The starting design was a 71-residue minibinder with three helices, modelled against an RNA polymerase sigma factor from Eubacteriales.

Target sequence: MDNDYILVSNVLNGDTDSFSLLVSKYRDGIYNFIYKMTFSREDAEDILQEVFIRVYNNLYKYDNRWHFSTWLYRIALNVFKTHYSKKKKQRNIDYQEVLSSLPDNLINDPELVYEMKEHNLEILKILDSLKFEDKTILVLKHIQGFSYREIAEMLKLSPENVRIKVMRAKKILYKKFIEHGEV

Starting design: MNELEKKLAEEMLEPDTRESFKEFLKYLEKLMKKLVKERKKSTDPEEKEKLKGEIIIASQVYTIIKHLFVN

Predicted structure:
């Protein structure tokens, strides 16, 4: 029995401070997941808020046979999938992400920095062009660090199918990058 | 296929690559520093343009790895 199960039980028994602890524990991970998917701080904040509203309202449905993190991410994925479809046409790429990809010691050559920013923005567009399924599985595996089994539970797949989908997503991304660089 | 594209393929297409992405980012940082220094020293316009292209590719690879493969 992990600490999350105890916090959930406390919330269901009327202890709202325990919900604040659950939010504090998971908020940054879910924010980072959404941000990596959208490249937008504004969208990440909006979706994060909706995720935790949904979590709170559905907490009574949590079954302790699941890890709470797996259950939580399933809700987060459902909320985000709806927003991802709606926002795709109007998504604003966060320019701060482009800047964060440059080592600080390279900023002393303005012409070079400008060109690097232009080309790195093109890379972010390539990352954004990945299908939701492909990008999701890469972020869950590599950024969030979930095991194939944990991801399988979240996505209702077998661990073997998750491995295949991770490799497929990597191949698609590699191909998009190589084709982008061809003259 | 140049050395960076080969290294990217090794990092991306291998199953279950762990700490190697963080080491690859460190490699890319060192490579970019070296190339910038070489470009600044060069007086050959053709070499300067070639070095700029290599720096840009290394930066793009860095961005991919940093964004999707390293927490």
């Amino acid at each position: 029995m992990d600490n999350d199960y105890i916090l959930v039980s406390n919330v269901l028994n009327g202890d709202t401070d325990s919900f604040s602890l659950l939010v504090s524990k998971y908020r940054d991970g879910i924010y980072n997941f959404i941000y990596k998917m959208t490249f937008s701080r504004e969208d990440a904040e909006d979706i994060l808020q909706e995720v935790f509203i949904r979590v709170y309202n559905n907490l009574y449905k949590y079954d302790n046979r699941w890890h709470f993190s797996t259950w939580l991410y399933r809700i987060a994925l459902n909320v985000f999938k709806t927003h991802y479809s709606k926002k795709k046409k109007q998504r604003n790429i966060d320019y701060q992400e482009v800047l964060s990809s440059l080592p600080d010691n390279l900023i002393n050559d303005p012409e070079l920095v400008y060109e690097m920013k232009e080309h790195n923005l093109e890379i972010l567009k390539i990352l954004d062009s990945l299908k939701f399924e492909d990008k999701t599985i890469l972020v869950l595996k590599h950024i969030q660090g979930f095991s194939y089994r944990e991801i399988a539970e979240m996505l209702k797949l077998s661990p073997e199918n998750v491995r295949i989908k991770v490799m497929r997503a990597k191949k698609i991304l590699y191909k998009k990058f190589i084709e982008h660089g061809e003259v | 296929m140049n050395e960076l594209e080969k290294k990217l393929a090794e990092e991306m297409l291998e199953p279950d690559t762990r700490e190697s992405f963080k080491e690859f980012l460190k490699y890319l940082e060192k490579l970019m520093k070296k190339l910038v220094k070489e470009r600044k020293k060069s007086t050959d316009p053709e070499e300067k343009e070639k070095l700029k292209g290599e720096i840009i590719i290394a930066s793009q690879v860095y961005t991919i790895i940093k964004h999707l493969f390293v927490n």

Helix 3 supplied most of the interface, running from target Leu112 and Glu115 past Asn120 to a largely hydrophobic surface around Ile123, Leu127 and Leu138. Helix 1 lay against target Tyr174 and Ile178, and helix 2 against Pro103 and Leu106. The structures were computed, and every effect on binding was judged from a prediction model's assessment of the interface, not measured.

## Candidate 1: I56L and F69A

In helix 3, binder Ile56 rested on target His119, while Phe69 sat among target Leu138, His142, Lys170 and Leu173. The predicted effect was negative, and the starting design remained the baseline. Leu56 added target Glu115 and Met116, but Ala69 only grazed His142 and Ile143. Losing the ring was the likelier cause, though the changes were not separated.

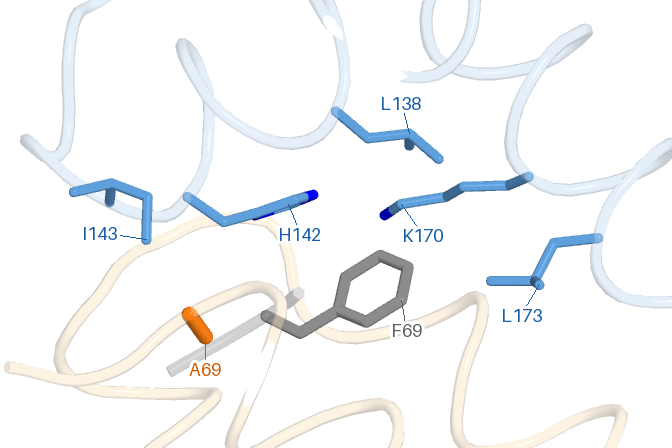
F69A near target Leu138, His142 and Leu173, with the old side chain gray, the new one orange and target residues blue. In every panel, a dashed line is a polar contact in that particular model; a bond that most other predictions lack is treated as absent in the text.

## Candidate 2: E29D and L68R

Binder Glu29 in helix 2 brushed target Pro103, and Leu68 in helix 3 lay against target Leu127 and Lys135. The pair was predicted to be severely damaging, and the binder could not be placed reliably. Putting a positive charge beside a leucine and a lysine may have been responsible, but Asp29 could also have contributed.

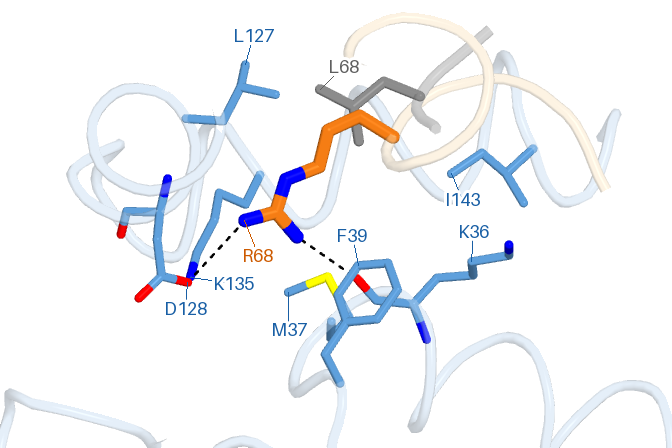
L68R with target Leu127, Asp128 and Lys135.

## Candidate 3: E29Y and H67N

Binder Glu29 had only its light contact with target Pro103. His67, in helix 3, hydrogen-bonded to target Glu97 and the Lys36 backbone, and also touched Phe39 and Leu127. The predicted effect was positive, and both changes entered the baseline.

Tyr29 lay against target Pro103 and Leu106, while Asn67 kept only Phe39. An aromatic ring plausibly suited that nonpolar patch better than a carboxylate, although neither change can be credited alone.

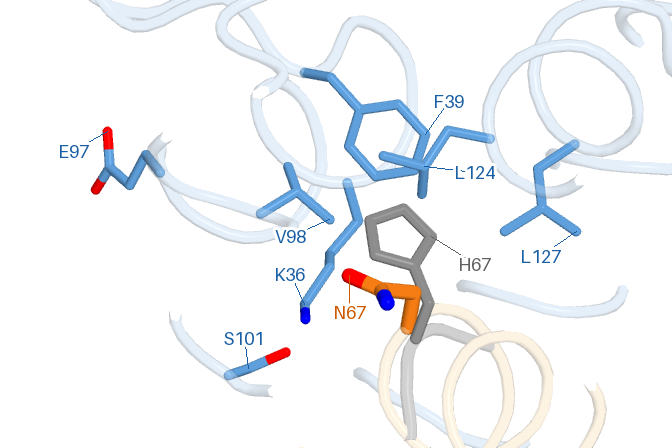
H67N with target Lys36, Phe39, Glu97 and Leu127.

## Candidate 4: N71F

In the new baseline, the binder's terminal Asn71 made glancing contact with target Asn32 and Ile143. Phenylalanine was predicted to be tolerated, with no clear gain, and was not kept. Its backbone hydrogen-bonded to target Lys36, but the ring apparently found nothing to settle against.

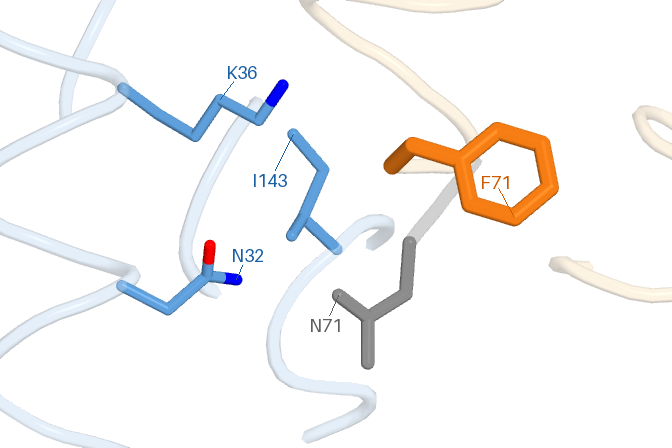
N71F with target Asn32, Lys36 and Ile143.

## Candidate 5: Q60M

Binder Gln60, midway along helix 3, hydrogen-bonded to the backbone of target His119 and touched Ile123 and Phe177. Here the predicted effect was negative. Met60 contacted target His119 and Ile123 without the hydrogen bond, and helix 1 lost some contacts while others formed. Methionine has similar length but no side-chain donor, which suggests that the amide mattered.

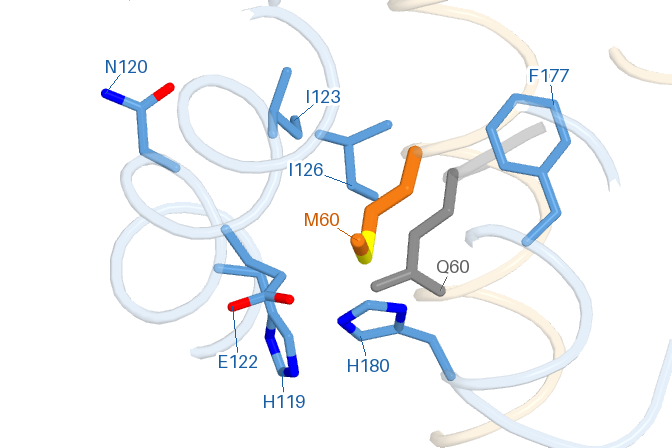
Q60M with target His119, Ile123 and Phe177.

## Candidate 6: L13W

In helix 1, binder Leu13 nestled against target Lys170 and Tyr174. Tryptophan was predicted to be damaging. It kept Tyr174 but lost Lys170, perhaps because the broad ring fitted poorly between them.

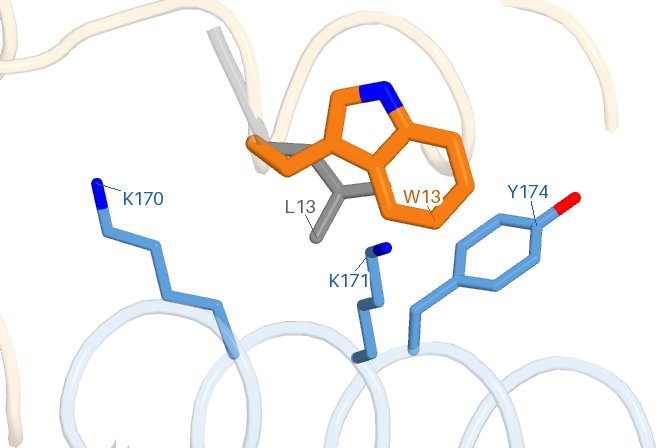
L13W with target Lys170, Lys171 and Tyr174.

## Candidate 7: F69D

This change replaced only binder Phe69, the ring set among target Leu138, His142, Lys170 and Leu173. Its predicted effect was negative. Asp69 merely skimmed target Lys36, His142 and Ile143, and neighbouring binder Leu68 came away from target Leu127 and Lys135. As with alanine, a small side chain seemed unable to fill this largely nonpolar site.

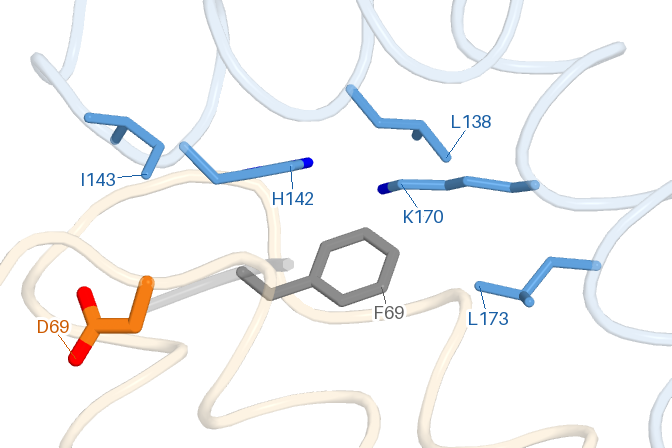
F69D with target Leu138, His142, Lys170 and Leu173.

## Candidate 8: M12Q

Binder Met12, in helix 1, leaned on target Leu173 and Tyr174. The predicted effect was strongly negative. No dependable binding arrangement emerged, so there were no new contacts to interpret. A polar amide may have been costly to bury against those hydrophobic side chains.

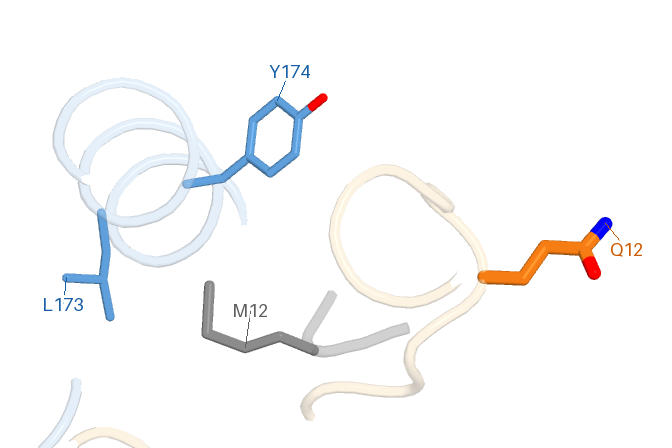
M12Q laid onto the earlier design's pose, with target Leu173 and Tyr174.

## Candidate 9: E5D

Near the start of helix 1, binder Glu5 lay against target Phe177. Aspartate was predicted to be highly damaging, and it held no consistent contact with the target. Since the charge was unchanged, the shorter reach was the likely problem.

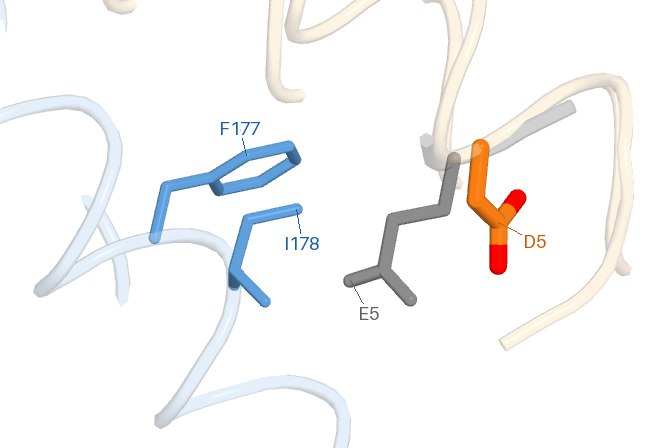
E5D with target Phe177 and Ile178.

## Candidate 10: E5K

The same binder Glu5, resting on target Phe177, became lysine. This was predicted to be advantageous, and it joined E29Y and H67N in the baseline.

Lys5 lay along target Phe177 and Ile178 and hydrogen-bonded to their backbones and that of His180. A target helix ends here, leaving carbonyls available. Lysine probably suited the site because its long chain could cover the nonpolar residues while its ammonium group reached those oxygens.

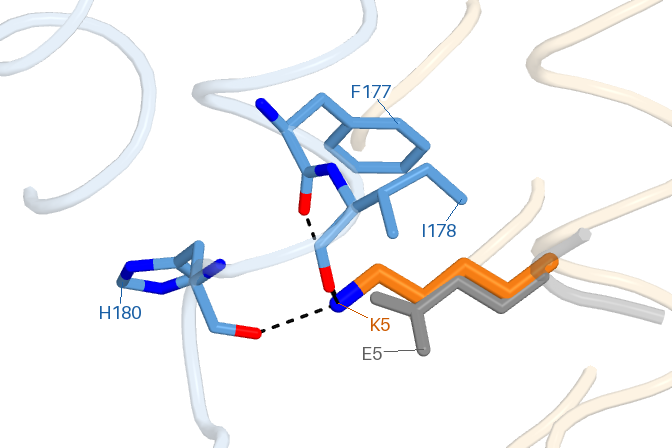
E5K with target Phe177, Ile178 and His180.

## Candidate 11: K6G and L13K

In helix 1, binder Lys6 scarcely reached target Tyr174 and Ile178, whereas Leu13 sat against target Lys170 and Tyr174. Together the changes had a strongly negative predicted effect. Neither new residue kept a stable contact, and binder Lys5 lost its hydrogen bonds to target Phe177 and His180. Glycine may have loosened the helix, Lys13 may have been repelled by target Lys170, or both.

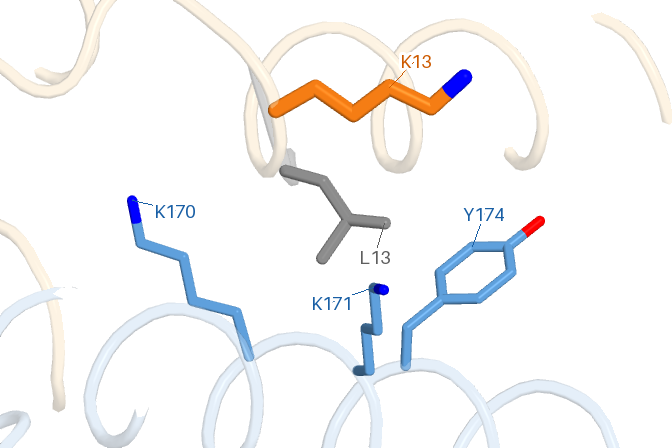
L13K with target Lys170, Lys171 and Tyr174.

## Candidate 12: L13I and Y29F

Binder Leu13 touched target Lys170 and Tyr174, and binder Tyr29 covered target Pro103 and Leu106. The predicted effect was about neutral, so the baseline stood. Both replacements kept the same partners, suggesting that a medium aliphatic side chain sufficed at position 13 and that the hydroxyl at 29 was dispensable.

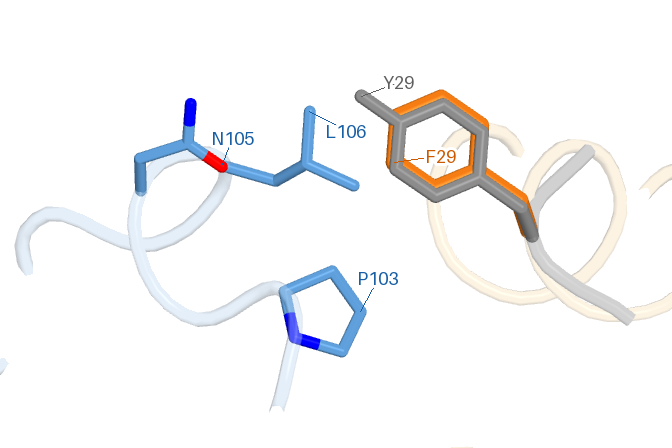
Y29F with target Pro103, Asn105 and Leu106.

## Candidate 13: I57H

Binder Ile57, in helix 3, only just met target Phe177. Histidine was predicted to be tolerated but was not carried forward. It contacted target Glu182 and Val183 and hydrogen-bonded to the Val183 backbone. These additions brought no clear benefit, possibly because the target's chain end is mobile.

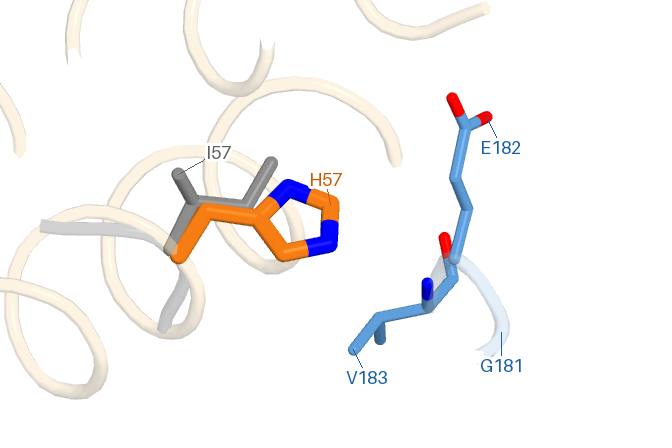
I57H with target Gly181, Glu182 and Val183.

## Candidate 14: A9G and S59D

Binder Ala9 in helix 1 was tucked against target Tyr174, Phe177 and Ile178. Ser59 in helix 3 touched target Met116 and hydrogen-bonded to Asn120. This combination was predicted to be very damaging.

Asp59 kept both interactions, but Gly9 only brushed target Tyr174, and binder Lys5 lost its bonds to target Phe177 and His180. That points toward the missing methyl group and a less stable helix 1, though a cost from the new charge cannot be excluded.

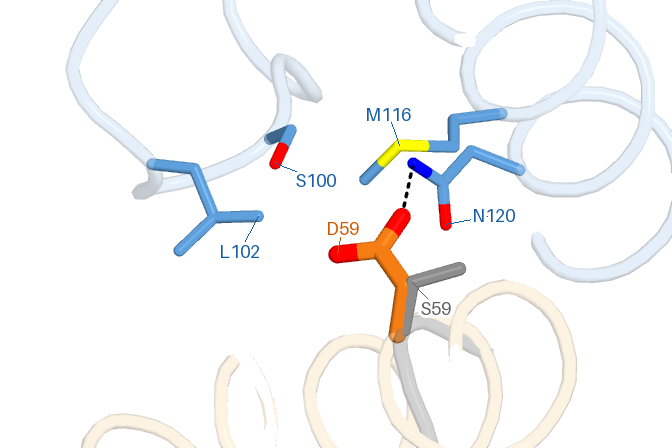
S59D with target Leu102, Met116 and Asn120.

## Candidate 15: E10V

Binder Glu10, in helix 1, rested against target Tyr174. Valine left predicted binding about the same and was not adopted. It made only slight contact with that ring, so the original contact probably contributed little.

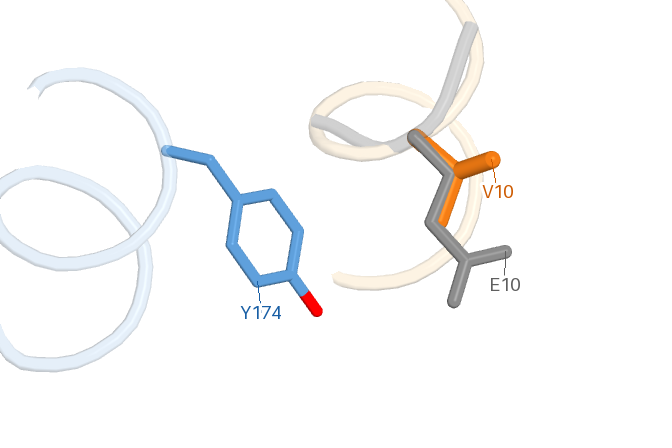
E10V with target Tyr174.

## The resulting design

The best design was candidate 10, carrying E5K, E29Y and H67N. It was predicted to be far better than the start, with a confidently modelled interface.

Final sequence: MNELKKKLAEEMLEPDTRESFKEFLKYLYKLMKKLVKERKKSTDPEEKEKLKGEIIIASQVYTIIKNLFVN

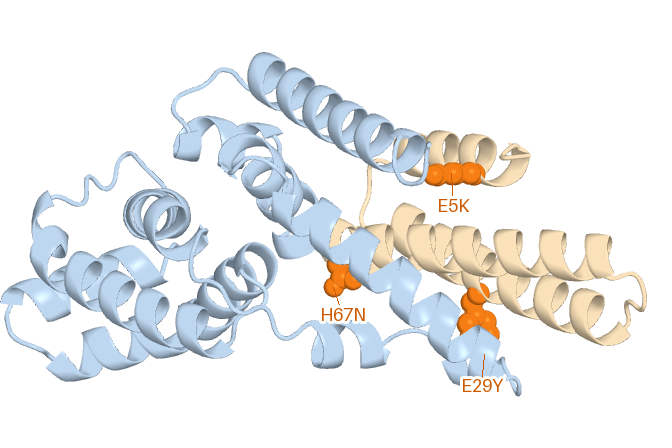
The final complex, with the target pale blue, the binder pale orange and side chains that differ from the start as orange spheres.

## What the target wants

The predictions favored a hydrophobic face on binder helix 3, with Ile64, Leu68 and Phe69 covering target Ile123, Leu127, Leu138 and Leu173. Beside it, binder Gln60 supplied a donor to the target His119 backbone, while Ser59 and Thr63 bonded to target Asn120.

On helix 1, they favored a long, positive donor at position 5 for the target's helix end, with small Ala9, nonpolar Met12 and leucine or isoleucine at 13 around target Tyr174. On helix 2, an aromatic residue at 29 suited target Pro103 and Leu106, though its gain was seen only alongside H67N.

The predictions argued against shortening binder residue 5, making 12 polar, putting tryptophan at 13, removing the amide at 60 or shrinking 69. Charges at 13, 59 or 68 and glycines in helix 1 also looked risky, but that evidence came only from paired changes. Positions 10, 57 and 71 accepted the replacements tried without a predicted gain.